User: The target is a bacterial protein of the virulence RhuM family. Its site is largely helical, with nonpolar side chains alongside charged ones and a few loops.

Target: MPRCNKLLFATAGHTAAELVVQRADPNSPNMSLTHWSGSRVRKHDVVIAKNYLTEDEIDTLNRLVVIFLEQAELRVKQRHDLTLDFWRQHVDGMLAFNGQAVLQNSGSVSHDNMVSIAHARYETFDDQRRAAEATEADAADLQEIEFLGKRVERQTKITAAAKPTKKTPKGKNA

Starting minibinder, 69 residues: MSPFDRDVAHAVRIVQRASDVLSDDRLEDFIELLVMMLAVARGAEDDDEAYRAIRRRLREAVRRHRRRR

Predicted structure:
């Protein structure tokens, strides 16, 4: 199944596989992902190059997709040829016209190699996350025990202090 | 509407119009091109299930369009 690395390369300067290998960092928050579904990063999220793009890179990518779709629609209306070979050649021209870098080769990283690397880094990341969550849960338990102890101590002092006689203050109204 | 949903709606209009003017062989090539673009737009270029789902949706759109003719 062919992949469209040309648009991603124009956006971020890397093929999809290169981008993931370059940016996936198990020691960074969320493995350096900028986008995922749900409460935390999962194994399937880390092999998707778009999930590592900045907001500006995503905006550029979305604009290039729209430009491509508009050009395709125009050629259909004009009954022009819509072969894959035509569009492969046309994409380079579109990118160059818009001042974008044009991918000239297949890149340095295979898809299968990228998946293997990203999954291994995710396992490291997930192990670190589990260890950190366990440590934080232990710390939160200790803080709750200390807070409850201070609340009991404060309540004991309030009860003892409630026995002093009180004087009614004199008020003046204007 | 999400940007992806807008792109899908756009691609559906294009593929339905293309089905009126392209031979079946050329239409299949064009569908594959749109599938690639939409997979990139969704961030799912490495997800075979996403490719299959998008292809199925575009093919259904063509079938619906042809039934109305």
């Amino acid at each position: 199944m062919p992949r469209c690395n040309k648009l991603l390369f124009a956006t971020a300067g890397h093929t999809a596989a290169e981008l993931v290998v370059q940016r996936a960092d198990p020691n960074s928050p969320n493995m350096s992902l900028t986008h995922w579904s749900g409460s935390r990063v999962r194994k399937h999220d880390v092999v998707i190059a778009k999930n590592y793009l900045t907001e500006d890179e995503i905006d550029t990518l979305n604009r290039l997709v729209v430009i491509f779709l508009e050009q395709a629609e125009l050629r259909v209306k004009q009954r022009h040829d819509l072969t894959l070979d035509f569009w492969r050649q046309h994409v380079d021209g579109m990118l160059a016209f818009n001042g974008q870098a044009v991918l000239q080769n297949s890149g340095s990283v295979s898809h299968d190699n990228m998946v293997s690397i990203a999954h291994a880094r995710y396992e490291t990341f997930d192990d670190q996350r589990r260890a950190a969550e366990a440590t934080e849960a232990d710390a939160a338990d200790l803080q709750e025990i200390e807070f409850l102890g201070k609340r009991v101590e404060r309540q004991t002092k309030i009860t003892a202090a409630a026995k002093p006689t009180k004087k009614t203050p004199k008020g003046k109204n204007a | 509407m999400s940007p992806f949903d807008r792109d899908v709606a756009h691609a559906v209009r294009i593929v339905q119009r293309a089905s009126d003017v392209l031979s079946d062989d050329r239409l299949e090539d064009f569908i594959e091109l749109l599938v690639m673009m939409l997979a990139v737009a969704r961030g799912a270029e490495d997800d075979d299930e996403a490719y299959r789902a998008i292809r199925r949706r575009l093919r259904e759109a063509v079938r619906r369009h042809r039934r109305r003719r």

How do they meet?

Model: The binder's first helix lies against target Leu69, Glu73 and Val76, and its second against target Leu7, Phe68 and Trp87. All structures and binding outcomes here are predicted rather than measured.

User: What does leucine in place of the binder's Phe30 do?

Model: It gives a predicted gain. On the second helix, phenylalanine touches target Ala72, whereas leucine meets Trp87. Binder Arg26 gives up a salt bridge, but it and Asp29 gain hydrogen bonds to the target backbone at Leu82 and Leu84, so the smaller side chain may let the helix settle. This variant becomes the incumbent, the best design so far and the base for further replacements.

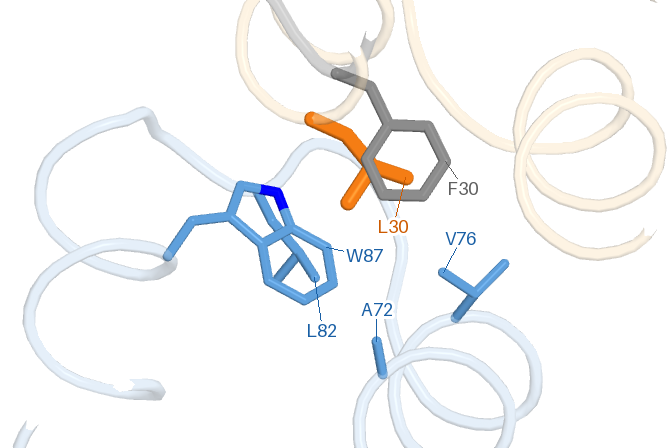
Leucine in place of Phe30 near target Ala72 and Trp87, with the old side chain gray, the new orange and target residues blue. Here and below, any dashes link polar atoms that lie close in one sampled model; the text goes by what most predictions agree on, which may be fewer bonds.

User: What about tryptophan in place of both Arg26 and Asp29, histidine in place of Asp46 and methionine in place of Tyr51?

Model: The predicted loss is large. In the incumbent, Arg26 and Asp29 bond to the target backbone and Asp46 pairs with target Arg3. This variant cannot be placed reliably, so its contacts offer no explanation.

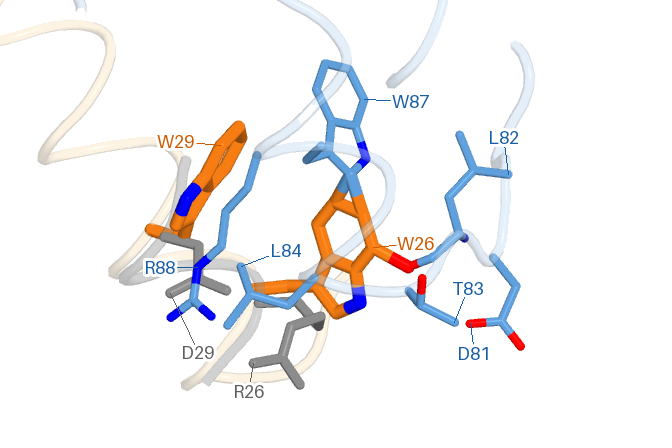
Tryptophan in place of Arg26 and Asp29, near target Leu82 and Leu84.

User: And glutamine in place of Glu32?

Model: The modelled interaction is essentially unchanged. Either side chain only grazes the target, so Glu32 stays.

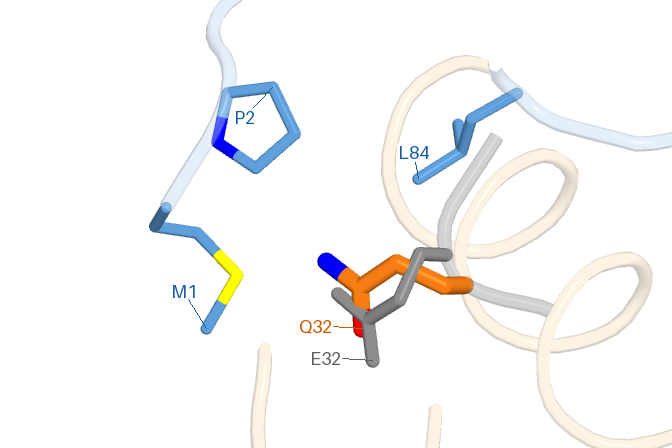
Glutamine in place of Glu32, near target Met1, Pro2 and Leu84.

User: Glutamine in place of Asp7, glutamate in place of Arg26, leucine in place of Met37 and arginine in place of Tyr51?

Model: That set is computed to be unfavorable. Glu26 loses arginine's hold on the target loop, Leu37 keeps target Phe68 but not Leu7 or Val91, and binder Asp29 loses its backbone bond. Any of these could contribute.

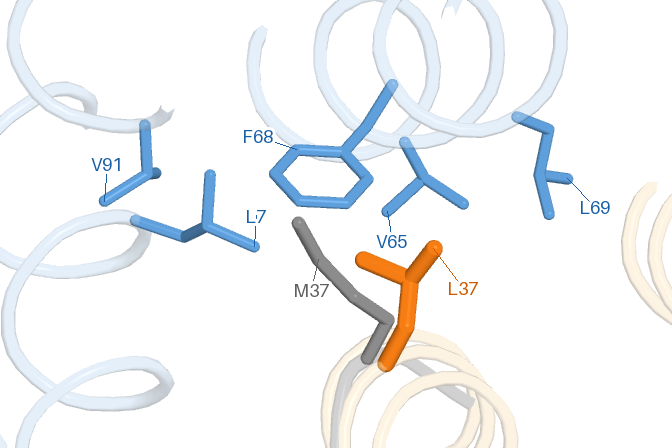
Leucine in place of Met37, near target Leu7, Phe68 and Val91.

User: Valine in place of Met37, alone?

Model: It is computed to be neutral. Valine keeps target Leu7 and Phe68 and trades Val91 for Val65, apparently an even exchange of nonpolar packing. Met37 remains.

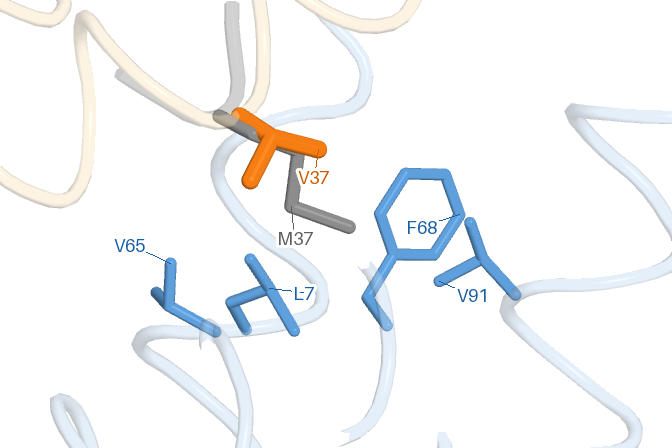
Valine in place of Met37, near target Leu7, Val65 and Phe68.

User: How does isoleucine in place of Leu33 fare?

Model: The modelled interaction gets stronger. Leucine rests on target Leu84 and Trp87, while isoleucine reaches Phe68, Trp87 and Val91. Branching nearer the backbone may fit this hydrophobic patch better. Ile33 joins the incumbent.

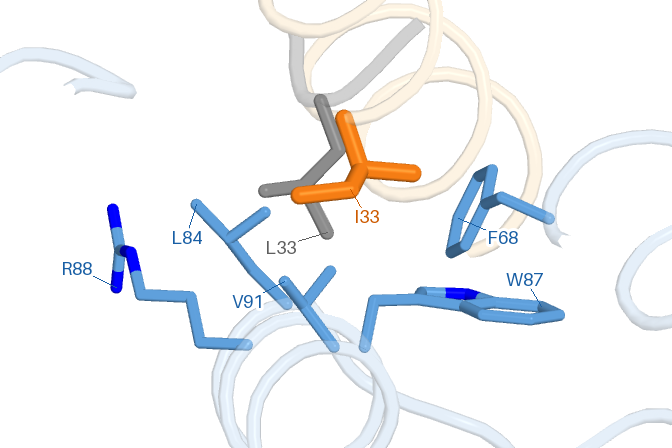
Isoleucine in place of Leu33, near target Phe68, Trp87 and Val91.

User: Glutamate in place of Phe4, methionine in place of Asp7, glutamine in place of Leu22 and arginine in place of Glu32?

Model: Together they bring a predicted gain, and all carry forward. On the first helix, Glu4 forms a salt bridge with target Lys50 where phenylalanine has no lasting contact, and Met7 adds target Asn62 to Val65 and Leu69. Gln22 only skims the target, and Arg32 touches target Leu84 as glutamate does. The new charge pair and packing are plausible causes, but neither is isolated.

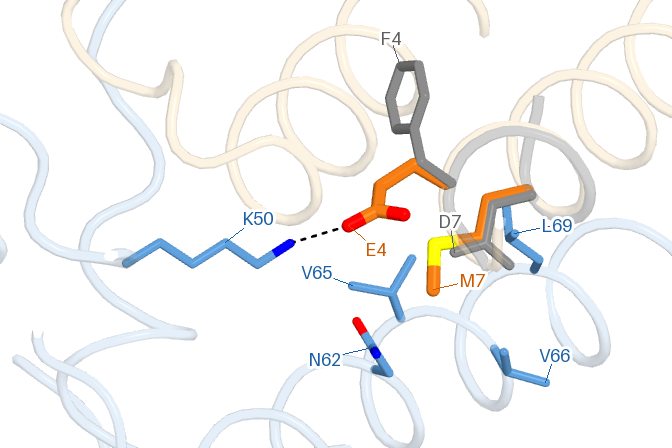
Methionine in place of Asp7 and glutamate in place of Phe4, near target Lys50, Asn62 and Val65.

User: Tryptophan in place of Leu34?

Model: The modelled interaction gets much weaker. Leucine hardly reaches the target. Tryptophan presses on target Leu69 and Ala72, but binder Ile33 loses target Phe68 and binder Asp29 its backbone bond. The bulky ring probably shifts the second helix.

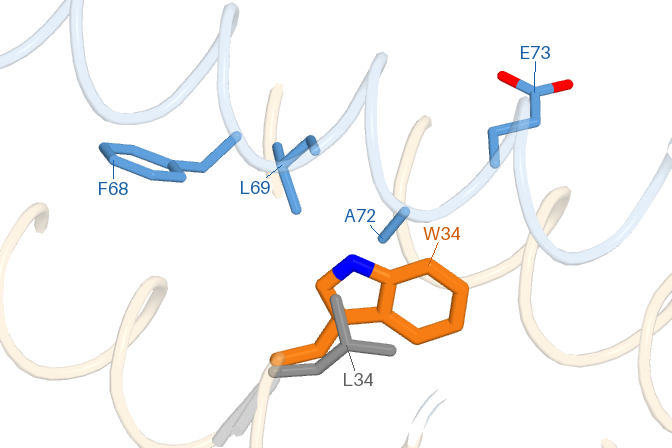
Tryptophan in place of Leu34, near target Phe68, Leu69 and Ala72.

User: Glutamine in place of Met7, leucine in place of Gln22, glutamate in place of Met36 and phenylalanine in place of Asp46?

Model: The prediction is about level, so the incumbent stands. Gln7 gains a hydrogen bond to target Asn62, and Glu36 swaps target Cys4 for a salt bridge with Arg88. Phe46 lies against target Ala16 and His111 but loses aspartate's hydrogen bond. These effects may cancel.

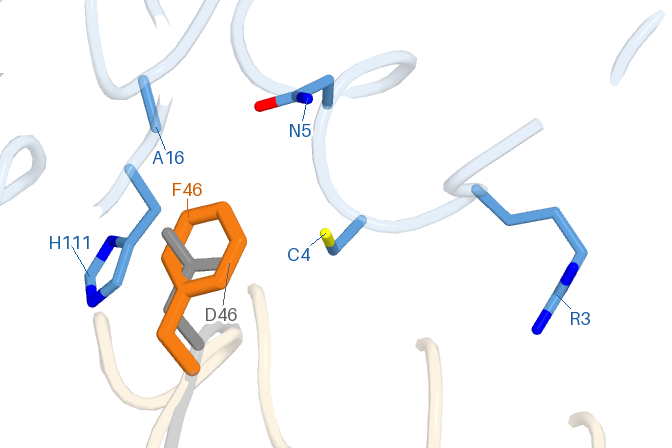
Phenylalanine in place of Asp46, near target Ala16 and His111.

User: Aspartate in place of Met7, glutamate in place of Arg26, and alanine in place of both Arg13 and Val40?

Model: This variant shows a predicted loss. Asp7 drops target Asn62, Glu26 brings a like charge near target Asp81, and Ala40 keeps target Leu7 but loses Cys4 and Leu61. Position 13 has no stable contact either way. Repulsion and thinner packing could both matter.

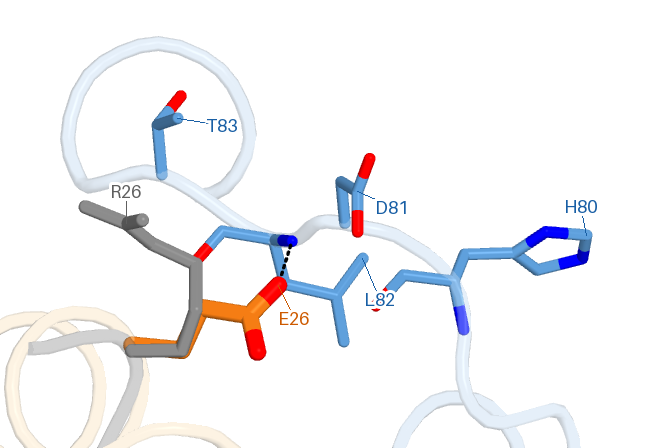
Glutamate in place of Arg26, near target Asp81 and Leu82.

User: Valine in place of Ile33?

Model: Predicted binding holds steady. Valine loses target Val91 but keeps Phe68 and Trp87, suggesting that the aromatic contacts matter more. Ile33 stays.

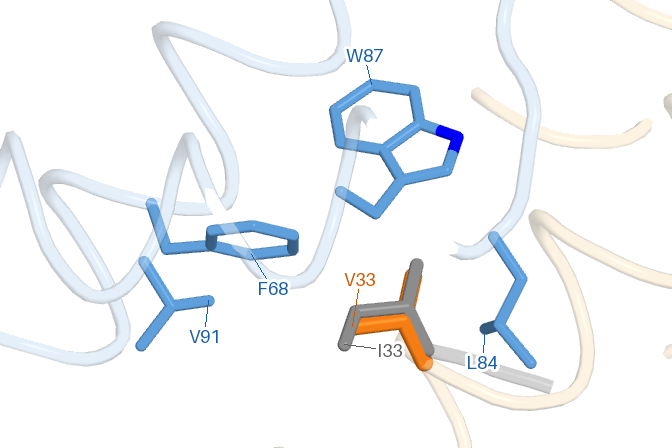
Valine in place of Ile33, near target Phe68, Trp87 and Val91.

User: What happens with glutamate in place of Ala41?

Model: It is computed to be unfavorable. The backbone hydrogen bond to target Lys50 persists, and glutamate adds contact with target Val65. Setting a larger, charged group against that nonpolar residue may be costly.

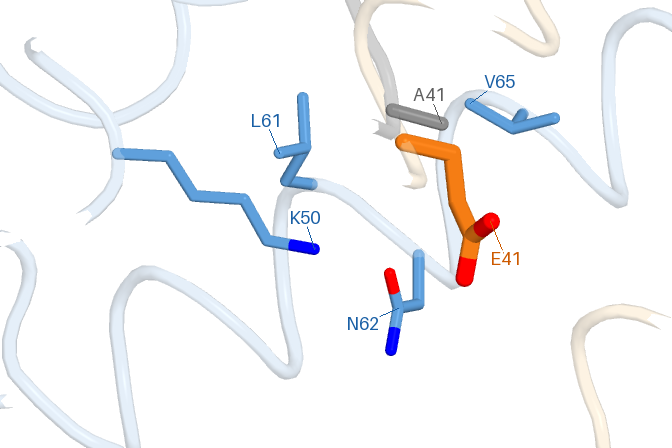
Glutamate in place of Ala41, near target Lys50 and Val65.

User: Asparagine in place of Arg26?

Model: No real change is predicted. Asparagine keeps target Leu82 and loses Thr83, so a positive charge seems dispensable here. The incumbent keeps arginine.

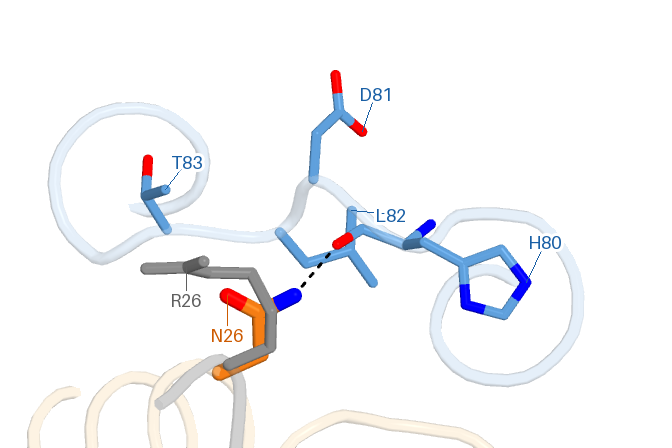
Asparagine in place of Arg26, near target Leu82 and Thr83.

User: Valine in place of Ile14?

Model: The modelled interaction stays about the same, and Ile14 remains. Both touch target Glu73, while valine exchanges one nonpolar target partner, Leu69, for another, Ala72.

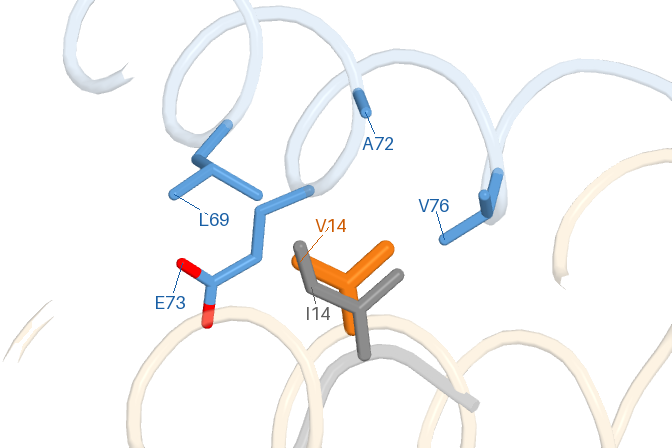
Valine in place of Ile14, near target Leu69, Ala72 and Glu73.

User: Leucine in place of Asp29?

Model: A predicted loss follows. Leucine adds target Trp87 to Thr83 and Leu84, but its side chain cannot hydrogen bond to the Leu84 backbone. That bond appears to be worth more than the extra packing.

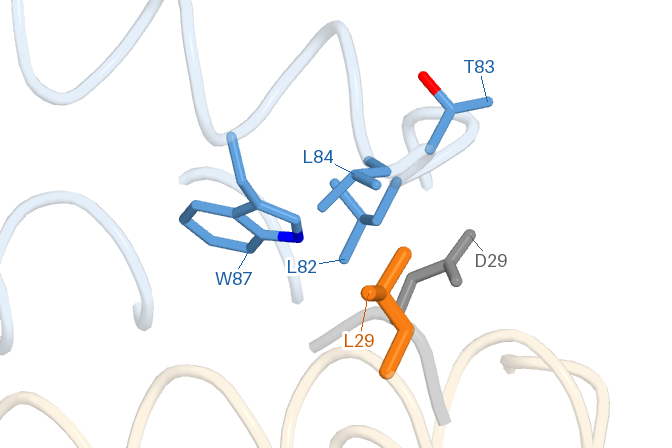
Leucine in place of Asp29, near target Thr83, Leu84 and Trp87.

User: Tryptophan in place of Ala41?

Model: The modelled interaction weakens. Tryptophan keeps the backbone bond and adds packing against target Lys50 and Val65, while binder Glu45 loses target Ala16. Since glutamate also does worse here, limited room is a likely shared cause.

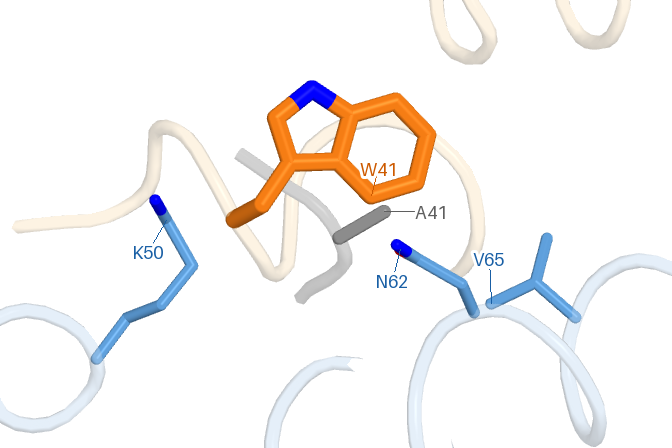
Tryptophan in place of Ala41, near target Lys50 and Val65.

User: Valine in place of Met7, histidine in place of Ile14, lysine in place of Arg26 and serine in place of Asp46?

Model: The combination is computed to be strongly unfavorable. The incumbent's residues touch target Leu69, Leu82 and His111, among others. No dependable arrangement emerges for the variant, so the cause is unresolved.

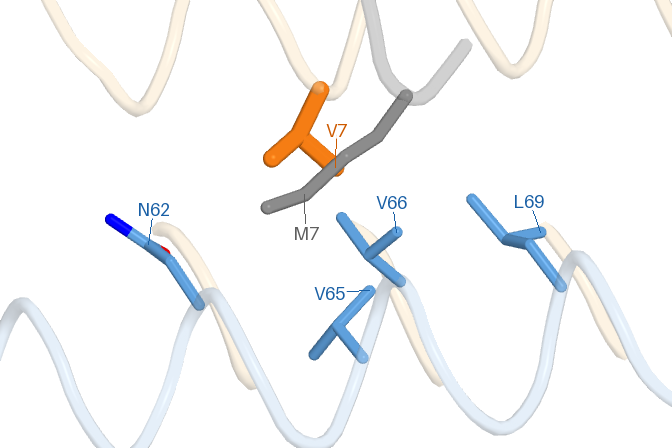
Valine in place of Met7, near target Asn62, Val65 and Leu69.

User: Serine in place of Pro3?

Model: Neither gain nor loss is predicted. Both residues merely brush target Asn62 from the start of the first helix, and proline stays.

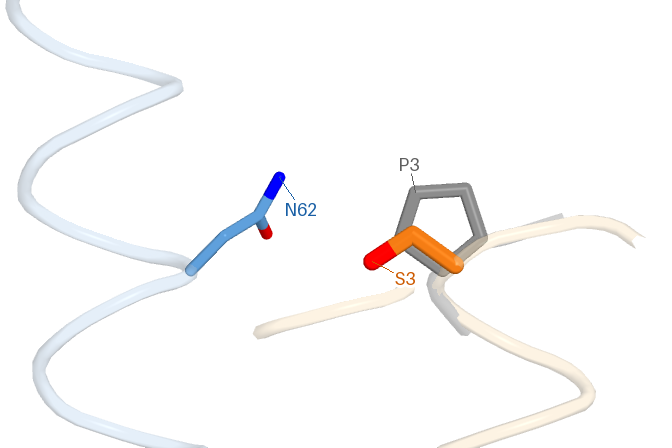
Serine in place of Pro3, near target Asn62.

User: Which design is best overall?

Model: The incumbent carrying Glu4, Met7, Gln22, Leu30, Arg32 and Ile33, which shows a large predicted gain over the start and a confidently modelled interface.

Its sequence: MSPEDRMVAHAVRIVQRASDVQSDDRLEDLIRILVMMLAVARGAEDDDEAYRAIRRRLREAVRRHRRRR

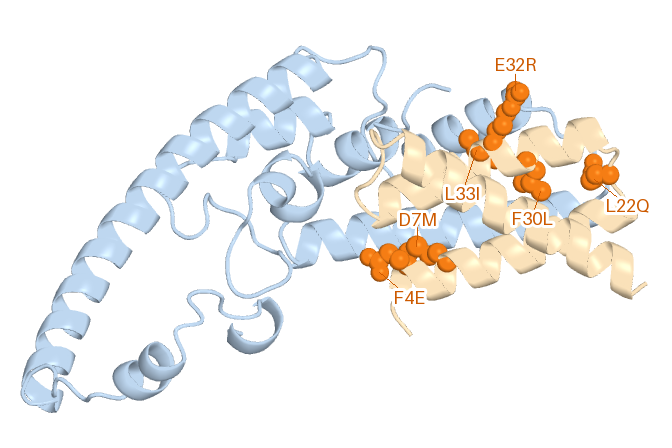
The whole final complex, with the target pale blue, the binder pale orange and side chains that differ from the start as orange spheres.

User: What does this target want from a binder?

Model: The predictions favor moderately sized nonpolar side chains on the second helix: leucine at 30 against target Trp87, isoleucine or valine at 33 against Phe68 and Trp87, and methionine or valine at 37 against Leu7 and Phe68. They also favor aspartate at 29, bonded to the target's Leu84 backbone. On the first helix, isoleucine or valine serves at 14, while Glu4 by target Lys50 and Met7 by target Val65 have support only as part of a group.

They disfavor tryptophan at 34, glutamate or tryptophan at 41 where alanine fits, leucine at 29 and, less certainly, a negative charge at 26 beside target Asp81.